# Side-chain substitutions in a minibinder against a bacterial thioesterase

Target thioesterase: MSETPTFAMWHKLAGKPGGKQLFSAAMCLRVPYFRTVLPSVRELRPGHCEVTAPKWWGVYNHIRTFHAIAACNLAEIAMGMLAEATVPTTHRWLPKGMTVRYVAKAETGLRAVAALPELPEFGEDGFDLDVPVTISDTNGRPVVTGTITIWVTPKKR

Starting 66-residue minibinder: DPPPPTLRDLEDALPLLGRAALHRQNYPEPDPDIDRAGERGYRILARRYGEEAVDLIAAFIPSPPQ

The two are predicted to dock like this:
Amino acid sequence: MSETPTFAMWHKLAGKPGGKQLFSAAMCLRVPYFRTVLPSVRELRPGHCEVTAPKWWGVYNHIRTFHAIAACNLAEIAMGMLAEATVPTTHRWLPKGMTVRYVAKAETGLRAVAALPELPEFGEDGFDLDVPVTISDTNGRPVVTGTITIWVTPKKR
Amino acid sequence: DPPPPTLRDLEDALPLLGRAALHRQNYPEPDPDIDRAGERGYRILARRYGEEAVDLIAAFIPSPPQ
Repeated sequence: MSETPTFAMWHKLAGKPGGKQLFSAAMCLRVPYFRTVLPSVRELRPGHCEVTAPKWWGVYNHIRTFHAIAACNLAEIAMGMLAEATVPTTHRWLPKGMTVRYVAKAETGLRAVAALPELPEFGEDGFDLDVPVTISDTNGRPVVTGTITIWVTPKKR
Repeated sequence: DPPPPTLRDLEDALPLLGRAALHRQNYPEPDPDIDRAGERGYRILARRYGEEAVDLIAAFIPSPPQ
């Protein structure tokens, strides 16, 4: 099973002091838009990613809660990291759609969990993979729920 | 285990390494000042995390052409 360079980097860093912070900073250099929520990747493994973001002025909406679109950026980050840990290098993936519901005010920093109920098989056919994402506040209460769909296809031989 | 990165490590070393990696991706001619700064960043991070980890970081930061 071929592992992405992203997931290989996680293995080298995550067990070391400050390694998760270094990994998260490197992700933000690669994808500059992600830094707008100051993400911290907390857990990453096949089928699972947890990312946190602090509540700070750069993410505020007009009533000083966590902006709904910034929360969606965090969900995208969680899905993208999950995909990098899950989809082998024999395949590629592209985001296809996102459906979310805003179920509470986001009054604190946030934690996004992307988690597959089971790992898919990666064969010779393309398929849609639905990635459930839940964003909770620091009290564990859901503030955003949703699903991000990615299109997974084998790379050309 | 090396000590955790300080705020200065994240603010100083990683951006220097990243800038050097991005410059090599985006420009055909090397810039010796950028390369020298990137080497400093590399050495700081490699002492804390090992060369293998930092090589992965340096390869990860550039976005390869699709």

The target site combined a helical surface, including Met9, Leu13, Leu22, Ala26 and Leu29, with the charged residues Lys12, Arg30 and Glu84 and a strand bearing Trp93. All structures and outcomes came from computational assessment of the interface, not from experiments.

Each candidate was built from and compared with the template, meaning the best design so far. Residues belong to the binder unless assigned to the target.

## Candidate 1

The substitutions p.Leu10Gln + p.Gly18Ala + p.Glu39Arg altered helices 1 and 2 of a starting design that could not be reliably placed on the target. Predicted binding was essentially unchanged, and they were dropped. Placement remained uncertain, leaving no contacts to interpret.

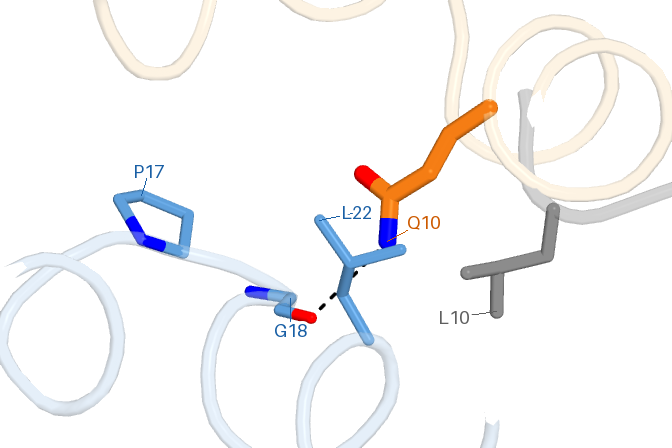
The p.Leu10Gln site near target Pro17, Gly18 and Leu22 (blue), with the old binder overlaid on the new pose, old side chain gray and new orange. Dashes in these pictures mark polar contacts in a single prediction; the description keeps to bonds found in a majority of the models.

## Candidate 2

In the C-terminal loop, p.Pro65Tyr replaced a proline with no assignable contacts. This was a far better predicted binder and became the template. The complex now had a well-defined arrangement, with Tyr65 against target Trp93. Aromatic packing plausibly supplied an anchor that the starting design lacked.

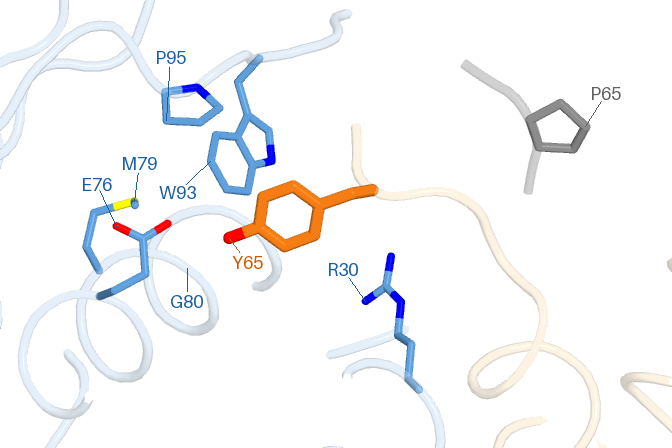
The p.Pro65Tyr site with target Arg30, Trp93 and Pro95, old binder overlaid on the new pose.

## Candidate 3

Next came p.Leu14Trp + p.Ile57Trp + p.Phe60Thr. Leu14 in helix 1 had touched target Leu22, Ala25, Ala26 and Leu29. In helix 3, Ile57 had met target Met9 and Leu13, and Phe60 target Thr6, Met9, Ala26, Met27 and Arg30.

The set was predicted to be very harmful, and reliable placement was lost. The tryptophans may have crowded the interface while threonine left a cavity.

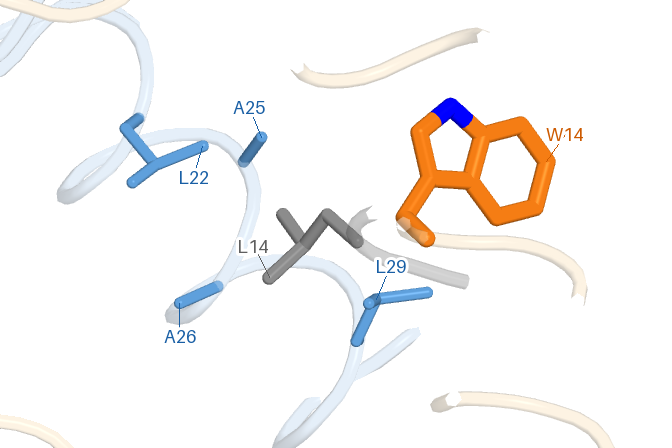
The p.Leu14Trp site, overlaid on the earlier pose, with target Leu22, Ala25, Ala26 and Leu29.

## Candidate 4

With p.Leu14Ile + p.Arg48Tyr + p.Glu52Asp, the same leucine changed alongside Arg48 in helix 2, which had hydrogen-bonded to the target's Pro17 backbone, and Glu52 in helix 3, a salt-bridge partner of target Lys12. A far poorer predicted binder resulted, without a dependable pose. Isoleucine's branching near the backbone may have fitted badly, but no substitution was isolated.

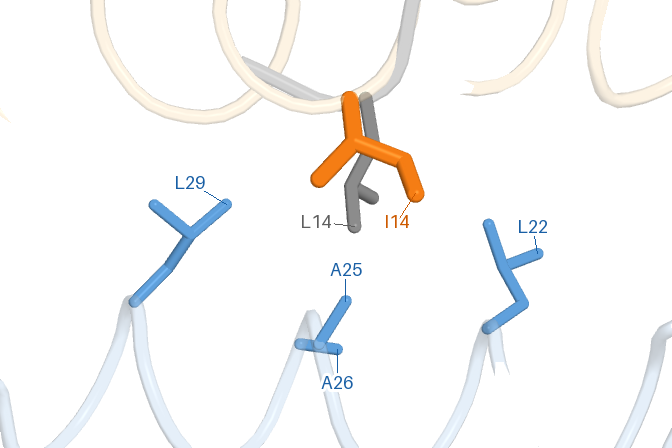
The p.Leu14Ile site, overlaid on the earlier pose, with target Leu22, Ala25, Ala26 and Leu29.

## Candidate 5

This candidate carried p.Tyr49Asn + p.Phe60Tyr + p.Ser63Lys. Tyr49 in helix 2 had lain against target Leu13, Lys16, Gly18, Gly19 and Leu22, while Phe60 had touched target Arg30 and loop residue Ser63 had hydrogen-bonded to it.

The combination was predicted to be severely harmful and left the pose uncertain. Losing the Tyr49 ring or burying a hydroxyl at position 60 could have contributed.

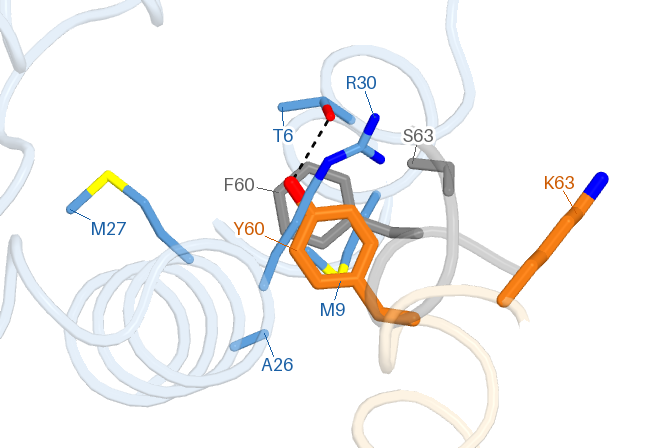
Substitutions p.Phe60Tyr + p.Ser63Lys with target Thr6, Met9, Ala26, Met27 and Arg30.

## Candidate 6

Alone, p.Arg48Val removed the arginine that had rested on target Pro17 and bonded to its backbone. The change was predicted to be helpful and was kept. Val48 only grazed target Lys16 and Pro17, so new contacts did not explain the gain. Removing positive charge near the target's lysines may have helped.

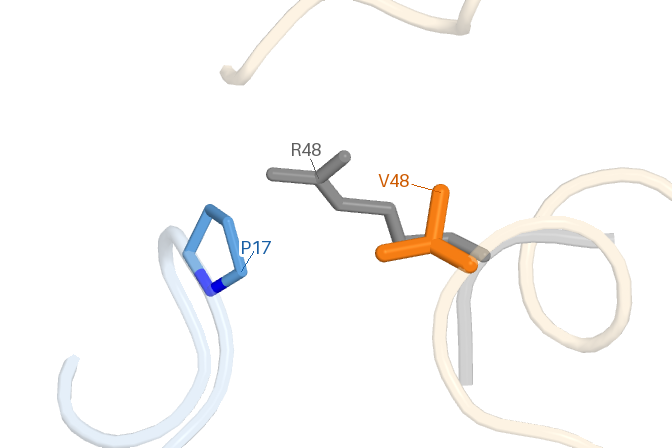
Substitution p.Arg48Val beside target Pro17.

## Candidate 7

In helix 3, p.Leu56Val shortened a side chain touching target Ala8, Met9 and Lys12. The candidate was a poorer predicted binder. Valine kept those partners, but Leu45 lost target Leu22 and Tyr49 lost target Gly19, while Phe60 gained target Pro5. The smaller residue perhaps shifted how the helices sat.

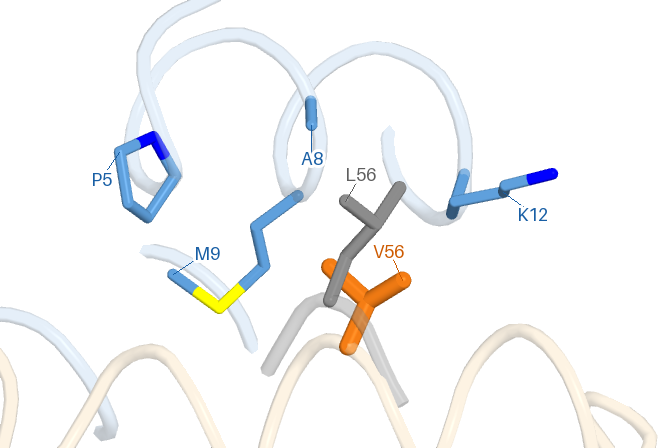
Substitution p.Leu56Val with target Pro5, Ala8, Met9 and Lys12.

## Candidate 8

Also in helix 3, p.Ile61His replaced a residue nestled against target Ala26 and Leu29. It was predicted to be very harmful, and no trustworthy pose remained. A polar ring probably suited this nonpolar patch badly.

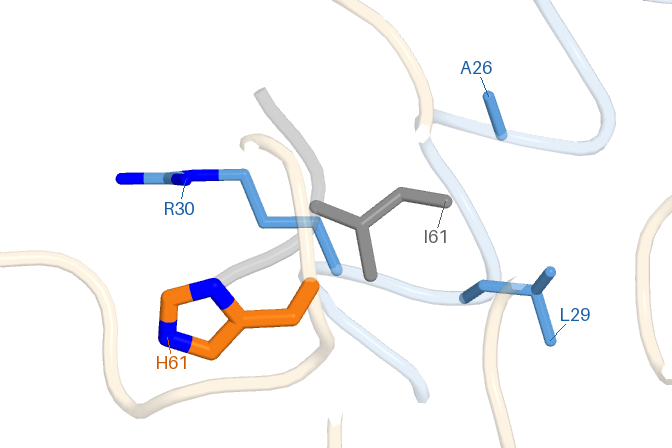
Substitution p.Ile61His with target Ala26, Leu29 and Arg30.

## Candidate 9

The set p.Glu11Leu + p.Leu22Arg + p.Gln66Arg changed two helix 1 residues lacking consistent contacts, plus the terminal glutamine, which had touched target Arg92 and Trp93. It gave a better predicted binder and became the template.

Leu11 met target Leu22, and Arg22 hydrogen-bonded to the backbone of target Leu29 and Arg30. Arg66 formed a salt bridge with target Glu84 and bonded to the target backbone at Glu84, Val87 and Trp93. Both added burial and polar pairing may have contributed.

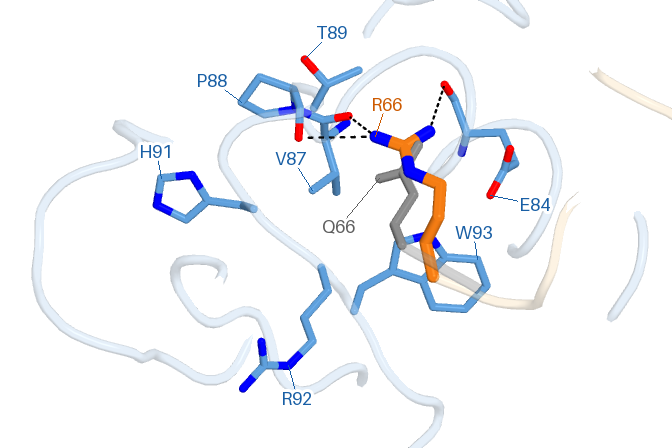
Substitution p.Gln66Arg with target Glu84, Val87, Arg92 and Trp93.

## Candidate 10

The reversion p.Tyr65Pro removed the ring lying against target Trp93 and Leu94. It was predicted to be harmless, though the template kept tyrosine. Pro65 made no lasting contact, and Arg66 lost its backbone bond to target Trp93. Substitutions adopted since candidate 2 had apparently made the aromatic anchor dispensable.

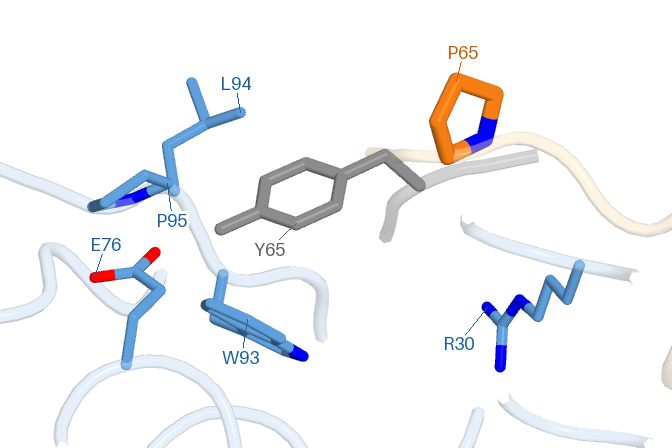
Substitution p.Tyr65Pro with target Trp93, Leu94 and Pro95.

## Candidate 11

A charge reversal, p.Glu52Lys, replaced the salt-bridge partner of target Lys12. The candidate was neither a better nor a poorer predicted binder, so the template stayed. Lys52 still leaned on that lysine, suggesting that the ion pair contributed little.

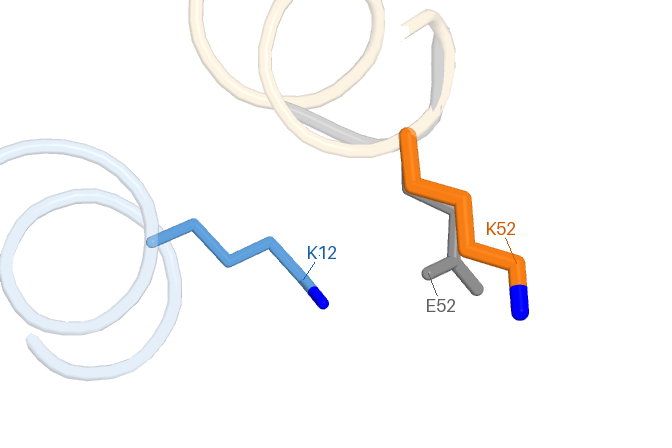
Substitution p.Glu52Lys beside target Lys12.

## Candidate 12

With p.Leu56Pro, proline replaced a leucine that by now touched target Pro5, Ala8, Met9 and Lys12. The result was a far poorer predicted binder. Pro56 merely brushed target Lys12, and Ile61 lost target Ala26. Proline probably distorted helix 3 besides removing nonpolar surface.

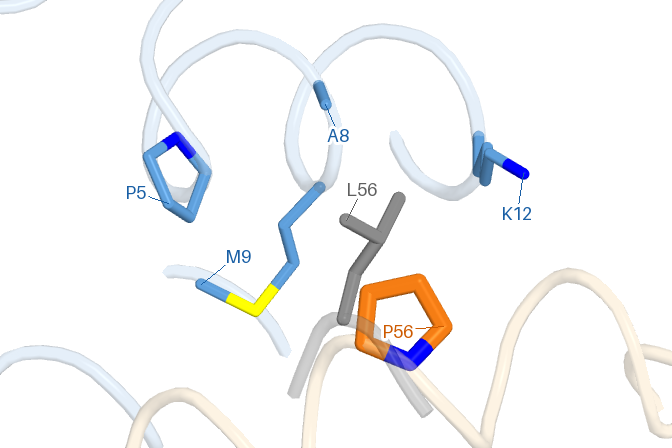
Substitution p.Leu56Pro with target Pro5, Ala8, Met9 and Lys12.

## Candidate 13

In p.Leu56Val + p.Ile61Met + p.Arg66Val, the outgoing residues had contacts including target Met9, Leu29 and Glu84, respectively. Together the substitutions were predicted to be very harmful.

Met61 retained isoleucine's partners, but Val56 missed target Pro5, Val66 only rested on target Trp93, and Arg22 lost its bonds to the target backbone. Lost polar contacts may have compounded the cost of Val56 seen earlier.

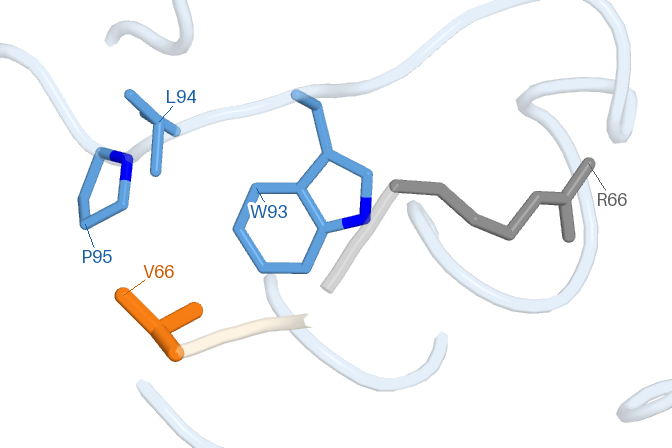
The p.Arg66Val site with target Trp93, Leu94 and Pro95, old binder overlaid on the new pose.

## Candidate 14

The tail received p.Pro62Ala + p.Ser63Arg + p.Arg66Gln. Pro62 had lacked a regular partner, Ser63 had bonded to target Arg30, and Arg66 had paired with target Glu84. The set was predicted to be harmless but was not adopted.

Gln66 scarcely reached target Trp93, while Arg63 took up the salt bridge to target Glu84 despite approaching the target's positive Arg30. That handover may have compensated.

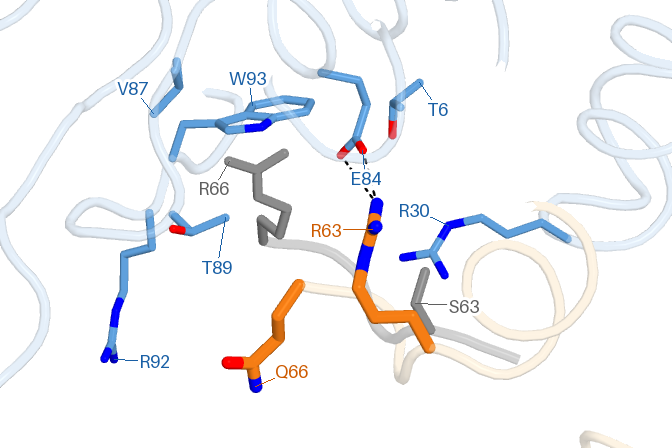
Substitutions p.Ser63Arg + p.Arg66Gln with target Arg30, Glu84 and Trp93.

## Candidate 15

Here p.Leu7Ala + p.Phe60Trp + p.Ile61Tyr trimmed a helix 1 leucine skimming target Gly18 and Gln21, and enlarged two residues touching target Ala26. This was a far poorer predicted binder.

Trp60 additionally reached target Phe23 and Met81, and Tyr61 bonded to the target's Ala26 backbone. However, Leu11 lost target Leu22, and Arg22 and Ser63 lost bonds to target Arg30. The larger rings may have displaced neighboring contacts.

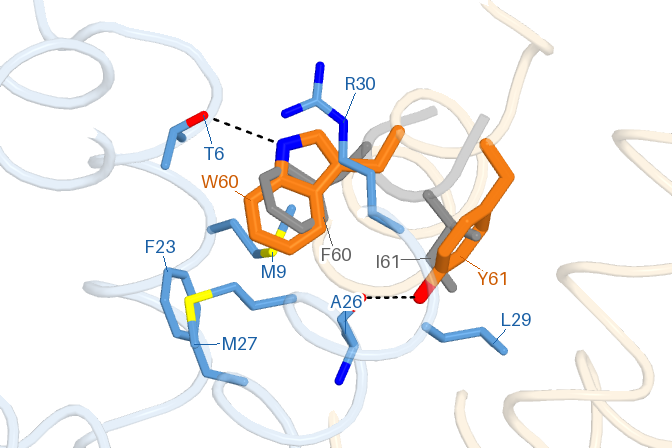
Substitutions p.Phe60Trp + p.Ile61Tyr with target Thr6, Phe23, Ala26 and Arg30.

## Candidate 16

Substitution p.Ile61Arg revisited the isoleucine covering target Ala26 and Leu29. It was predicted to be harmful. Arg61 abandoned that patch and sat near target Arg30, while Arg22 lost its hydrogen bonds to the target. Lost nonpolar packing, as proposed for histidine, and charge repulsion were likely causes.

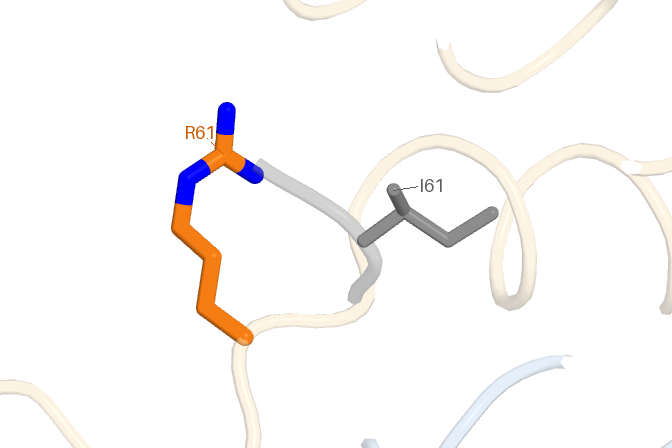
The p.Ile61Arg site, old binder overlaid on the new pose, with no target residue near enough to draw.

## Candidate 17

In helix 3, p.Ala53Tyr enlarged a residue adjoining target Lys12. A far poorer predicted binder emerged. Tyr53 also reached target Lys16, but Tyr49 lost target Gly19 and Glu52 lost its packing against target Lys12. There was probably too little room for the ring.

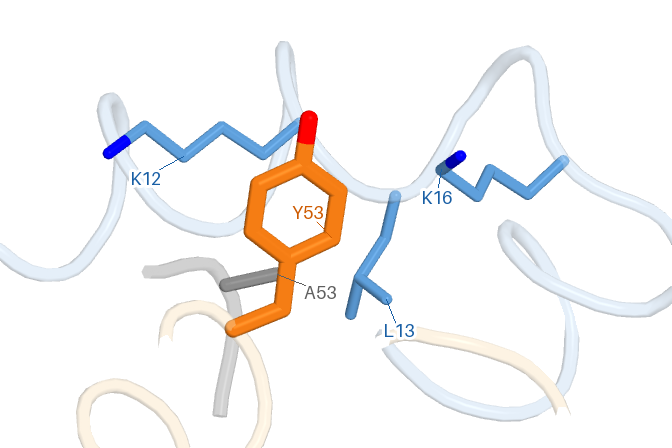
Substitution p.Ala53Tyr with target Lys12, Leu13 and Lys16.

## Candidate 18

With p.Tyr65Met, a flexible chain replaced the ring touching target Trp93 and Leu94. The swap was predicted to be harmless, and the template stood. Met65 still met target Trp93, and the result fitted the tolerance already seen with proline in this template.

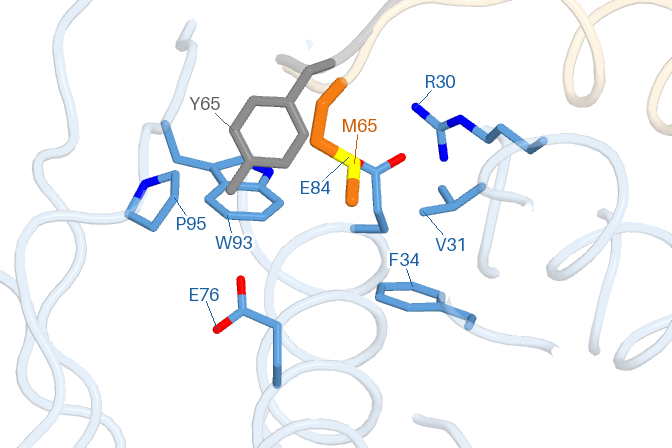
Substitution p.Tyr65Met with target Arg30, Trp93 and Pro95.

## Candidate 19

The set p.Leu14Val + p.Tyr49Asp + p.Glu52Trp replaced two residues covering target Leu22 and the partner of target Lys12. It was predicted to be severely harmful, with no reliable placement. Since position 52 had tolerated lysine, lost packing at 14 and 49 seemed likelier to blame, although tryptophan's bulk could not be excluded.

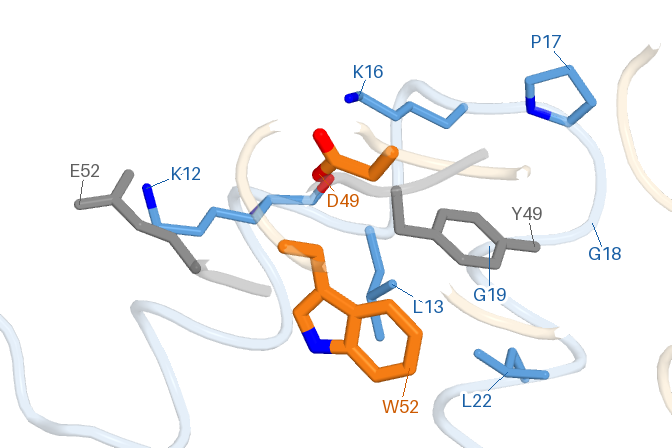
Substitutions p.Tyr49Asp + p.Glu52Trp, overlaid on the earlier pose, with target Lys12, Leu13, Lys16 and Leu22.

## The best design and what the target favored

Candidate 9 was the best overall, a far better predicted binder than the start, with a confidently modelled interface. It carried p.Glu11Leu + p.Leu22Arg + p.Arg48Val + p.Pro65Tyr + p.Gln66Arg.

Final sequence: DPPPPTLRDLLDALPLLGRAARHRQNYPEPDPDIDRAGERGYRILARVYGEEAVDLIAAFIPSPYR

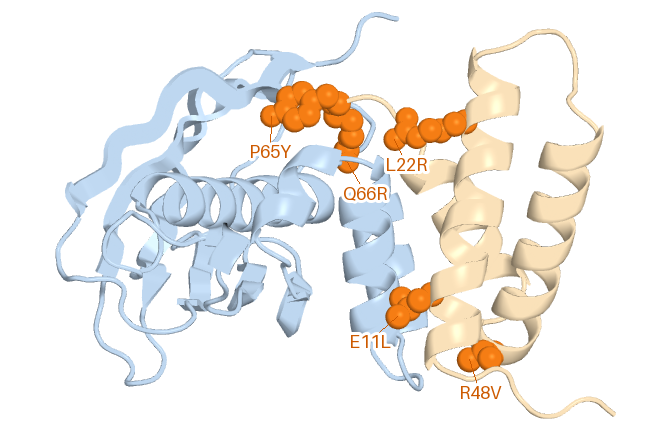
The final complex, target pale blue and binder pale orange, with side chains differing from the start as orange spheres.

The predictions favored a closely fitted nonpolar face over the target's helices. Single substitutions supported leucine at 56, isoleucine at 61 and a small residue at 53. Leu14, Tyr49, Ile57 and Phe60 also carried the interface, with aliphatic or aromatic packing, but were changed only in combinations.

Around that face, the predictions preferred valine to arginine at 48 and favored Leu11, Arg22 and Arg66 as a group. A tail arginine reaching target Glu84 appeared useful from either 63 or 66. Tyr65 mattered early but later became replaceable, and position 52 accepted either charge.

The changes to avoid were proline or valine at 56, polar or positive residues at 61, and bulkier rings within the packed face, even when they added contacts of their own.